# Fitting an antibody to the loops of a PemK/MazF toxin

The surface this antibody covers is made of loops, where leucines and a tryptophan lie among charged side chains and exposed backbone. It belongs to a PemK/MazF family toxin of a type II toxin-antitoxin system from Pseudonocardiales.

Target sequence: MIRRGEVWAYKPVIPRPGISTLRLIVSADALNAAEHLNHVLAVHILDQDLESELLAPRIGEHGWALVTTVERVVRSRLIEKVGEATSAEIAQVTNGLRVALALDPPPA

Starting antibody Fv: VH: EVQLQQSGAELVKPGASVKLSCTASGFFDDISIIHWVKQRPEQGLEWIGRIILINRKIKYDPKFQGKATITADTSSNAAYLQLSSLTSEDTAVYFCARQYGYVAYWGQGTLVTVSS VL: DIVLTQSPASLAVSLGQRATISCRASESFTELGLRRLHWYQQKPGQPPKLLIYRVSNLESGIPTRFSGSGSRTDFTLTINPVEADDVATYYCQQIEGSDWAFGGGTKLEIK

Here is the predicted structure of the unmutated complex.
């Protein structure tokens, strides 16, 4: 089962040489577990530092998760789990998504 | 892919300033980082600095602090390098390069000649 | 700050032989820095051309006689066999965060 916070290698529909194909899963595990849906939600992990802790926090050794790239990802194109974000990294990505999507602030 | 076109060669006098341009034939992606690189005749590549387009953060190699000024104009898909207080040490080819992911795409270079 | 030391500064190799160019990084492992080492070829009057990215990955359209290897702080570009078209200067580059560093270059000639 695909879980929130996992880093997966993704097979793009149109490959671009030199571009990272890593994705960080950001959909809730309830959505991830609904396997009759052919997709999950993920953000792109970049192989370049944009120096934005809010919009592109660092994800371990994998790169930087740009939250404005959130998109549907077809499950069958997630080829291999290559790692996991830490709880702190997930919290940073969650905060970036909240700000980018103008969602309510988290409870105090 | 996006091709970079740089402005033409410059012949300038010591003490003057020059502003070089680097224009994309397509759209600058907001994740692009634009770098400037100096190469003196028959010498190696020297990184000058870069601008991150999504947040417009600029950084210079300390050697070029005060010499170089990097700017960008996203409405015209252009980045600029201004060199001030020119001396003979500034005679070089200046490249712009677009970093997109873990590779870079280079402009053709602009020759700046500082001659009295 | 990353300093890249290339050796040799110049290299003369017979056609059909192997050329080996070394690049040493001044810093040990950092975040993604050591995995973001690239090799470029530059011919006079041209911009640098990417050959190898991320240590060992061959860029599209580059002949398989070019290869890269290395780990931690020591990296190698190998050209085997050397052909006349390979006369150029070769640079290693490392990216640390959004900063670039270049090696001093290695001029390859046919003897």
């Amino acid at each position: 089962m695909i879980r929130r916070g996992e880093v997966w290698a993704y097979k793009p529909v149109i490959p671009r040489p030199g571009i990272s194909t890593l994705r960080l899963i950001v959909s809730a595990d309830a959505l991830n577990a609904a396997e009759h849906l052919n997709h999950v939600l993920a953000v792109h992990i970049l192989d370049q530092d944009l120096e934005s802790e809010l919009l592109a926090p660092r994800i371990g050794e994998h790169g930087w998760a740009l939250v404005t790239t959130v998109e549907r990802v077809v499950r069958s194109r997630l080829i291999e789990k290559v790692g996991e974000a830490t709880s702190a990294e997930i919290a940073q990505v969650t905060n970036g998504l909240r700000v980018a999507l103008a969602l309510d602030p988290p409870p105090a | 892919e996006v091709q970079l076109q740089q402005s033409g060669a410059e012949l300038v006098k010591p003490g003057a300033s020059v502003k070089l341009s680097c224009t994309a034939s397509g759209f600058f992606d907001d994740i692009s980082i634009i770098h400037w690189v100096k190469q003196r005749p028959e010498q190696g590549l020297e990184w000058i600095g870069r601008i991150i387009l999504i947040n417009r953060k600029i950084k210079y190699d300390p050697k070029f602090q005060g010499k170089a000024t990097i700017t960008a104009d996203t409405s015209s898909n252009a980045a600029y390098l201004q060199l001030s207080s020119l001396t003979s040490e500034d005679t070089a080819v200046y490249f712009c390069a677009r970093q997109y992911g873990y590779v870079a795409y280079w402009g053709q270079g602009t020759l700046v000649t500082v001659s009295s | 700050d990353i300093v890249l030391t290339q050796s040799p500064a110049s290299l003369a190799v017979s056609l059909g032989q192997r050329a080996t160019i070394s690049c040493r990084a001044s810093e040990s492992f950092t975040e993604l820095g050591l995995r973001r080492l690239h090799w470029y070829q530059q011919k006079p009057g041209q911009p640098p051309k990417l050959l190898i990215y991320r240590v060992s990955n061959l860029e599209s359209g580059i002949p398989t006689r070019f290869s890269g290897s290395g780990s931690r702080t020591d990296f190698t570009l190998t050209i085997n066999p050397v052909e006349a078209d390979d006369v150029a200067t070769y640079y290693c580059q490392q990216i640390e965060g959004s900063d670039w560093a270049f090696g001093g270059g290695t001029k390859l000639e046919i003897k």

Antibody residues are marked HC (heavy chain) or LC (light chain), and unmarked residues are the target's. Numbering is sequential along each chain. Every structure and effect described here comes from computational prediction, with nothing measured.

## The light-chain edge and the surface around Q48

Q: LC L32, in CDR-L1, rests against E61 and W64. Is predicted binding diminished in the LC L32N variant?

A: No, it is undiminished. The asparagine lies against R58 instead, suggesting that this edge can accept a polar residue. The starting design remains the current lead.

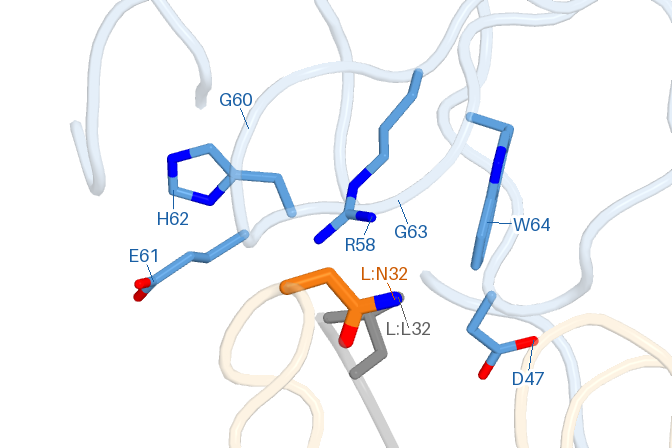
LC L32N near R58, E61 and W64, with the old side chain gray, the new one orange and target residues blue. Here and below, any dashes link polar atoms that lie close in one sampled model; a bond that most other predictions lack is treated as absent in the text.

Q: HC I33, in CDR-H1, touches Q48 and L50, while LC R54, in CDR-L2, has no consistent partner. What happens to binding with HC I33Y and LC R54G?

A: It is predicted to fall sharply, and the pair is dropped. The antibody cannot be placed reliably on the target. Tyrosine may crowd the site, but the lost arginine could also matter.

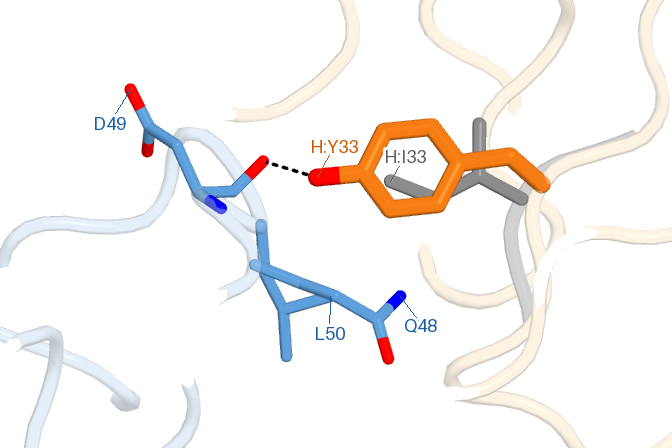
HC I33Y beside Q48, D49 and L50.

Q: HC I31, in CDR-H1, touches L46 and L50, and its backbone hydrogen-bonds to Q48. HC Y105, in CDR-H3, grazes P17. Do HC I31S and HC Y105F give better affinity than the current lead has?

A: No, predicted affinity is about equal, and neither is kept. Serine retains the backbone bond but loses the leucine contacts, and phenylalanine finds no lasting partner. The backbone bond may matter more here than the side chain.

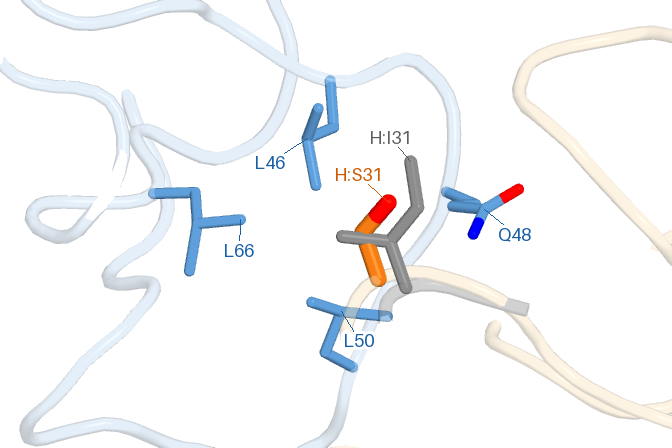
HC I31S with L46, Q48, L50 and L66.

Q: HC Y100, in CDR-H3, hydrogen-bonds to R16 and leans on I19. Is predicted binding diminished by HC Y100F?

A: No, it holds, and the lead is unchanged. Phenylalanine lies against both residues, so the ring seems sufficient without its hydroxyl.

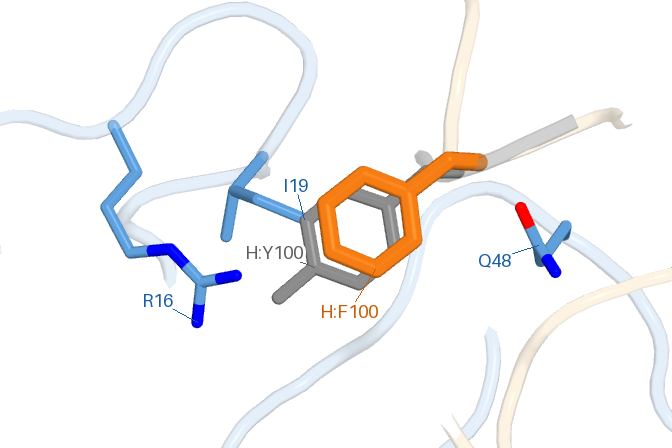
HC Y100F near R16, I19 and Q48.

Q: HC I33T puts a small polar residue where isoleucine meets Q48 and L50. What happens to binding?

A: It is expected to stay put, so isoleucine remains. Threonine hydrogen-bonds to Q48, and LC R36 gains contact with W64. These additions may offset the lost packing.

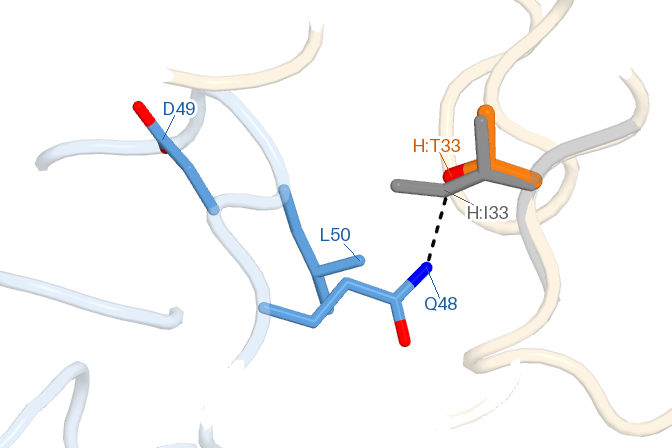
HC I33T beside Q48, D49 and L50.

Q: HC I33V shortens the same isoleucine, while LC F29V replaces a CDR-L1 residue with no regular target contact. Does this candidate have better affinity than the current lead?

A: No, computed affinity is about equal, and it is set aside. HC V33 touches only Q48, and LC V29 remains unengaged. HC I31 reaches L66 and HC Q99 meets Q48, while LC S98 switches its hydrogen bond from E51 to the D49 backbone. The backbone bonds from HC I31 to Q48 and HC Y102 to G18 disappear, so gains and losses may cancel.

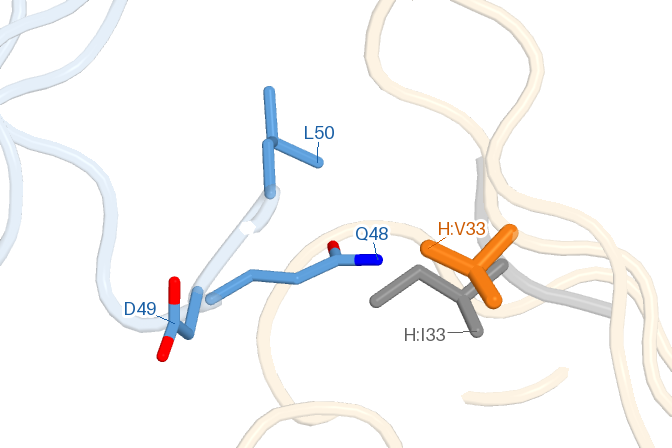
HC I33V with Q48, D49 and L50.

## The L50 patch and the acidic residues nearby

Q: In CDR-H2, HC I54 rests on L50, and HC N55 hydrogen-bonds to that leucine's backbone. Is predicted binding diminished by HC I54D with HC N55G?

A: No, it is undiminished, though the pair is not adopted. Both positions disengage, but HC K57 takes over the bond to L50, and LC D99 no longer sits near the similarly charged E51. The substitute bond and reduced repulsion may compensate.

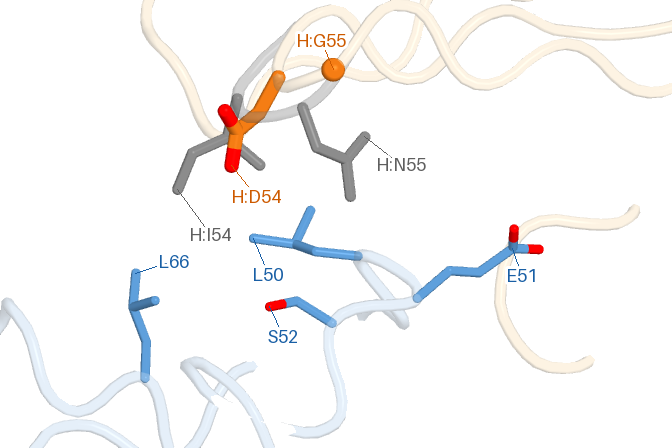
HC I54D and HC N55G near L50, E51, S52 and L66.

Q: HC I54 touches L50, while LC E31, in CDR-L1, only brushes R58 and W64. What happens to binding with HC I54L and LC E31P?

A: It is predicted to go up, and this candidate becomes the current lead. Leucine keeps the L50 contact, and proline settles against E61. Leucine's shape may fit better, or proline may stiffen its loop while removing a negative charge near E61. Their contributions cannot be separated.

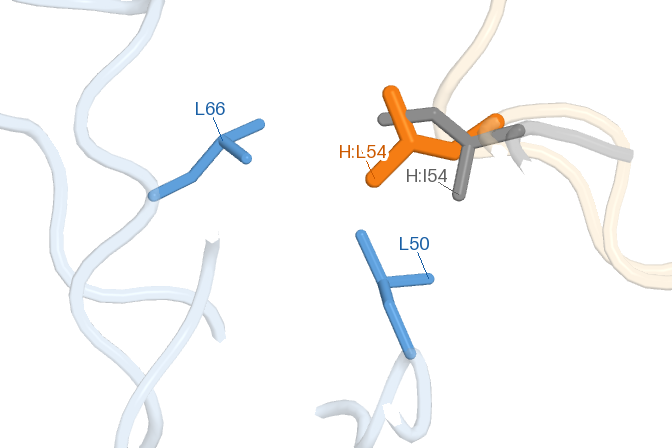
HC I54L beside L50 and L66.

Q: LC R54 has no stable contact, and LC G97, in CDR-L3, just reaches D49. Do LC R54Y and LC G97Y improve on the current lead's affinity?

A: No, modelled affinity is poorer, and both are discarded. LC Y54 hydrogen-bonds to D47 and LC Y97 lies against D49 and W64, but LC P31 loses E61. The added contacts may not repay that loss or the removal of a positive charge near an acidic surface.

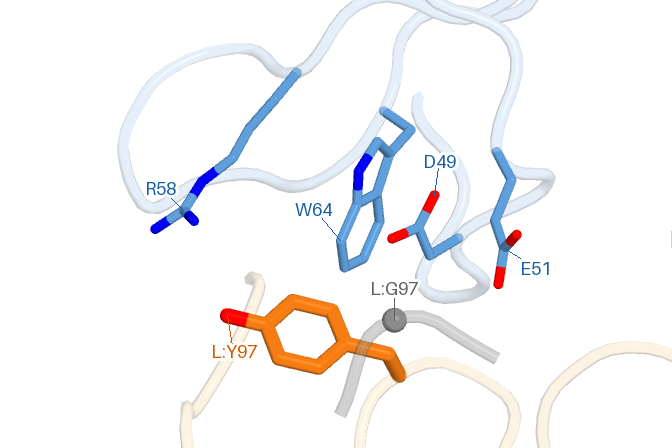
LC G97Y among D49, E51, R58 and W64.

Q: HC V103, in CDR-H3, sits against G18, and LC G33, in CDR-L1, has no settled partner. Is predicted binding diminished by HC V103I with LC G33S?

A: No, it is enhanced, and both mutations join the lead. Isoleucine still covers G18, serine hydrogen-bonds to the E61 backbone, and LC R36 forms a salt bridge with D47. The new polar contacts plausibly help, although neither mutation is tested alone.

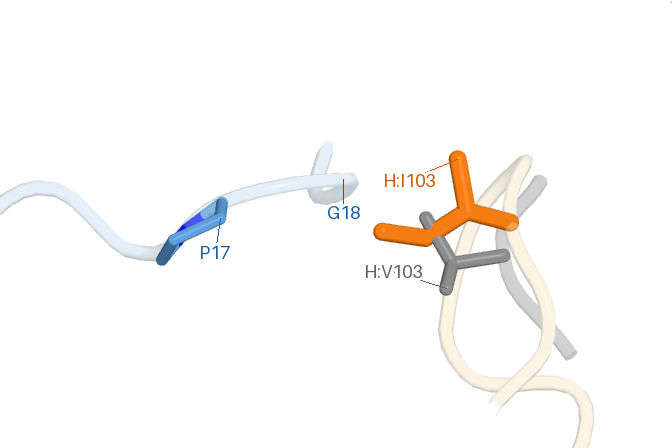
HC V103I next to P17 and G18.

## Around G18, D47 and Q48

Q: HC I33 contacts Q48 and L50. HC Y102, in CDR-H3, touches G18, I19 and D47 and shares a backbone-to-backbone bond with G18. What happens to binding with HC I33D and HC Y102F?

A: It is expected to go down, so the lead stands. Phenylalanine preserves the tyrosine's contacts, aspartate and the HC Q99 backbone hydrogen-bond to Q48, and LC L34 reaches G63. Since neutral threonine is tolerated at HC position 33, the cost may come from burying a negative charge beside an acidic loop. The missing hydroxyl cannot be ruled out.

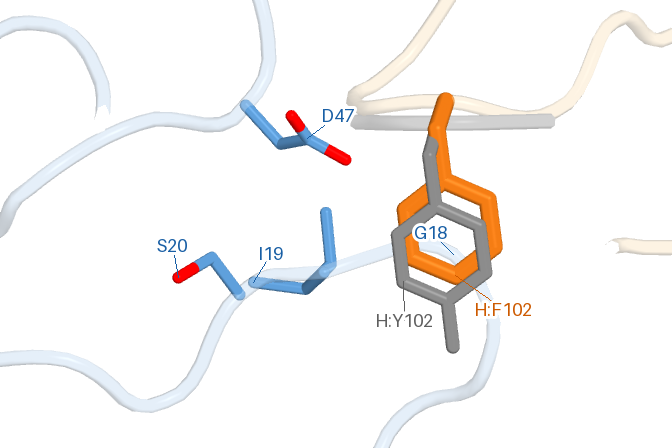
HC Y102F with G18, I19, S20 and D47.

Q: HC I31 touches L46 and L50 and bonds through its backbone to Q48, which HC Q99 in CDR-H3 only grazes. Do HC I31T and HC Q99T give better affinity than the current lead has?

A: No, predicted affinity is poorer, and neither is retained. HC T31 touches only L66. New hydrogen bonds join HC T99 to Q48, LC R36 to the D47 backbone and LC S98 to E51. Losing both the leucine packing and the backbone bond at HC position 31 may outweigh them.

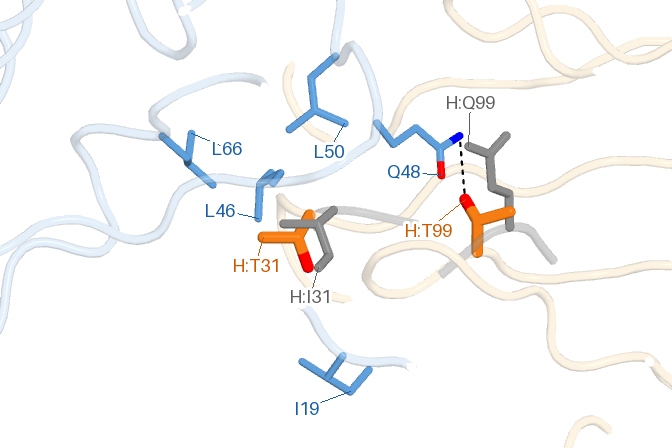
HC I31T and HC Q99T near L46, Q48, L50 and L66.

Q: HC G101, in CDR-H3, hydrogen-bonds to Q48 through its backbone. Is predicted binding diminished in the HC G101N variant?

A: No, it is enhanced, making this the current lead. Asparagine keeps that bond, rests on L46 and hydrogen-bonds to the backbones of G18 and D47. Nearby, HC Y100 shifts from I19 to G18, HC I103 reaches P17, and HC Y102 replaces its backbone-to-backbone bond with another hydrogen bond to G18. The gain belongs to this single mutation, probably because its amide ties two target loops together.

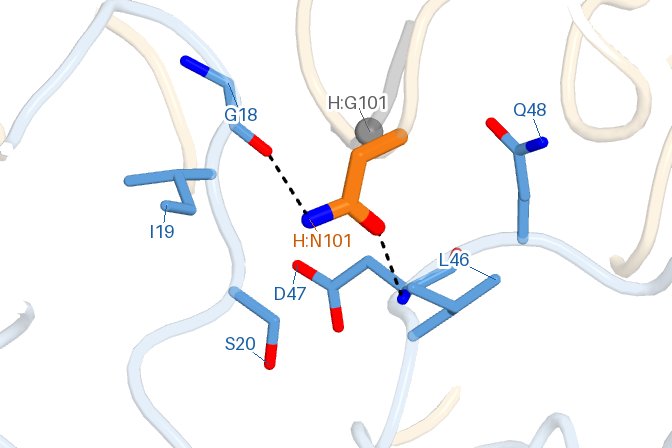
HC G101N among G18, I19, L46, D47 and Q48.

Q: HC N101 bridges those loops, and HC I31 now touches L46, L50 and L66. What happens to binding with HC I31V and HC N101L?

A: It is predicted to drop steeply, and the candidate is rejected. Both backbones still bond to Q48, but valine loses the packing on all three leucines. HC L101 touches G18, I19 and L46 without the amide's bonds, while HC Y100 loses G18 and LC S98 loses E51. A hydrophobic side chain may bury backbone groups that need polar partners, though valine may share the blame.

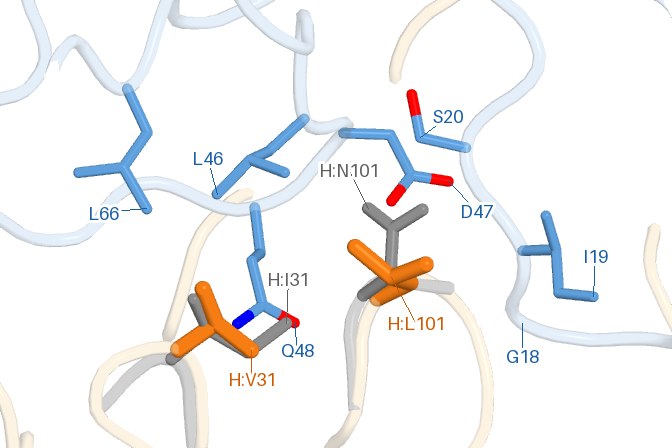
HC N101L and HC I31V near G18, L46, D47, Q48 and L66.

## The CDR-H2 and light-chain flanks

Q: HC L54 lies against L50 and L55, while LC L32 now only brushes E61. Do HC L54V and LC L32D give better affinity than the current lead has?

A: No, computed affinity is poorer, so both leucines stay. Valine reaches only L55, and aspartate has no regular partner. Reduced packing or repulsion from E61 could be responsible, although the earlier HC I54D candidate gives up its L50 packing without a net cost.

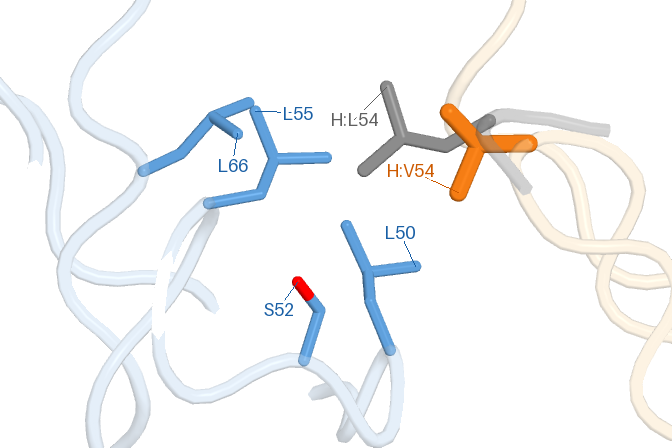
HC L54V beside L50, S52, L55 and L66.

Q: In the current lead, LC R54 forms a salt bridge with D47. Is predicted binding diminished by LC R54L?

A: Yes, it is diminished, and arginine stays. Leucine makes no lasting contact, LC R36 loses its packing against D47, and LC S98 loses its bond to E51. HC N101 shifts its packing from L46 to G18 and D47, and LC Y53 meets P17. Positive charge here probably helps, consistent with the poorer predictions for both other candidates that remove it.

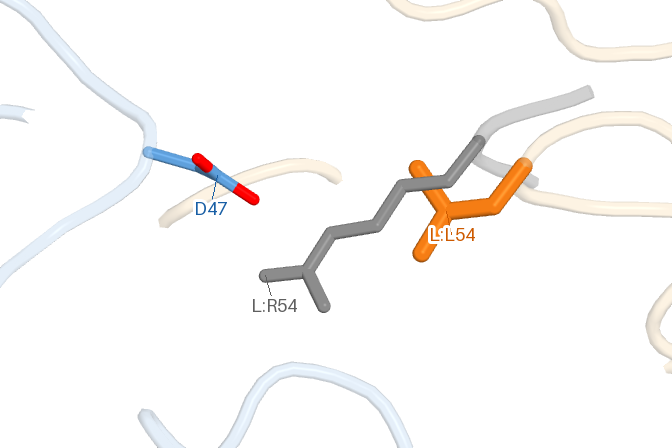
LC R54L beside D47.

## The interface as a whole

The best design carries HC I54L, HC G101N, HC V103I, LC E31P and LC G33S. It is predicted to bind far better than the starting antibody, with a confidently modelled interface.

Final sequence: VH: EVQLQQSGAELVKPGASVKLSCTASGFFDDISIIHWVKQRPEQGLEWIGRIILLNRKIKYDPKFQGKATITADTSSNAAYLQLSSLTSEDTAVYFCARQYNYIAYWGQGTLVTVSS VL: DIVLTQSPASLAVSLGQRATISCRASESFTPLSLRRLHWYQQKPGQPPKLLIYRVSNLESGIPTRFSGSGSRTDFTLTINPVEADDVATYYCQQIEGSDWAFGGGTKLEIK

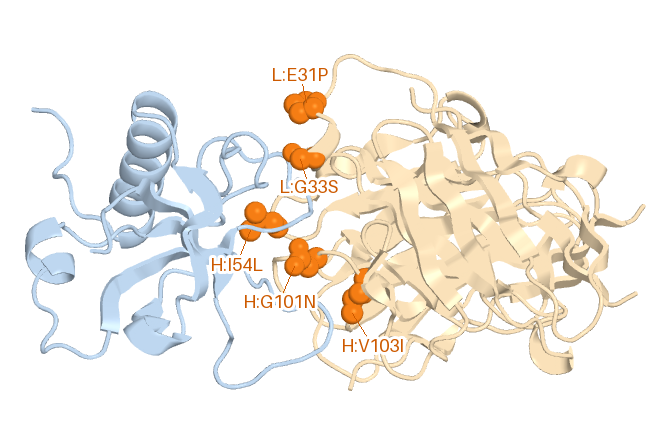
The final complex, with the target pale blue, the antibody pale orange and side chains that differ from the start as orange spheres.

The predictions favor a CDR-H3 that engages exposed target backbone. HC N101, bridging G18 and D47, has the clearest support, flanked by aromatic rings at HC positions 100 and 102 and by HC I103 over P17 and G18. Aliphatic HC I31, HC I33, HC I52 and HC L54 surround L50, although some smaller or polar replacements are tolerated.

The acidic residues are best met by positive or hydrogen-bonding partners: LC R36 and LC R54 for D47, and HC R50 and LC S98 for E51. LC P31 and LC S33 appear to suit the edge near E61, though each arrives with another mutation.

The predictions argue against removing LC R54. Less certainly, because the mutations come in pairs, they also disfavor leucine at HC position 101, a bulky or acidic residue at HC position 33, and losing both the packing and the backbone bond at HC position 31. Extra contacts alone do not ensure a better prediction, so look for side chains that match the charge and hydrogen-bonding needs of the surface they cover.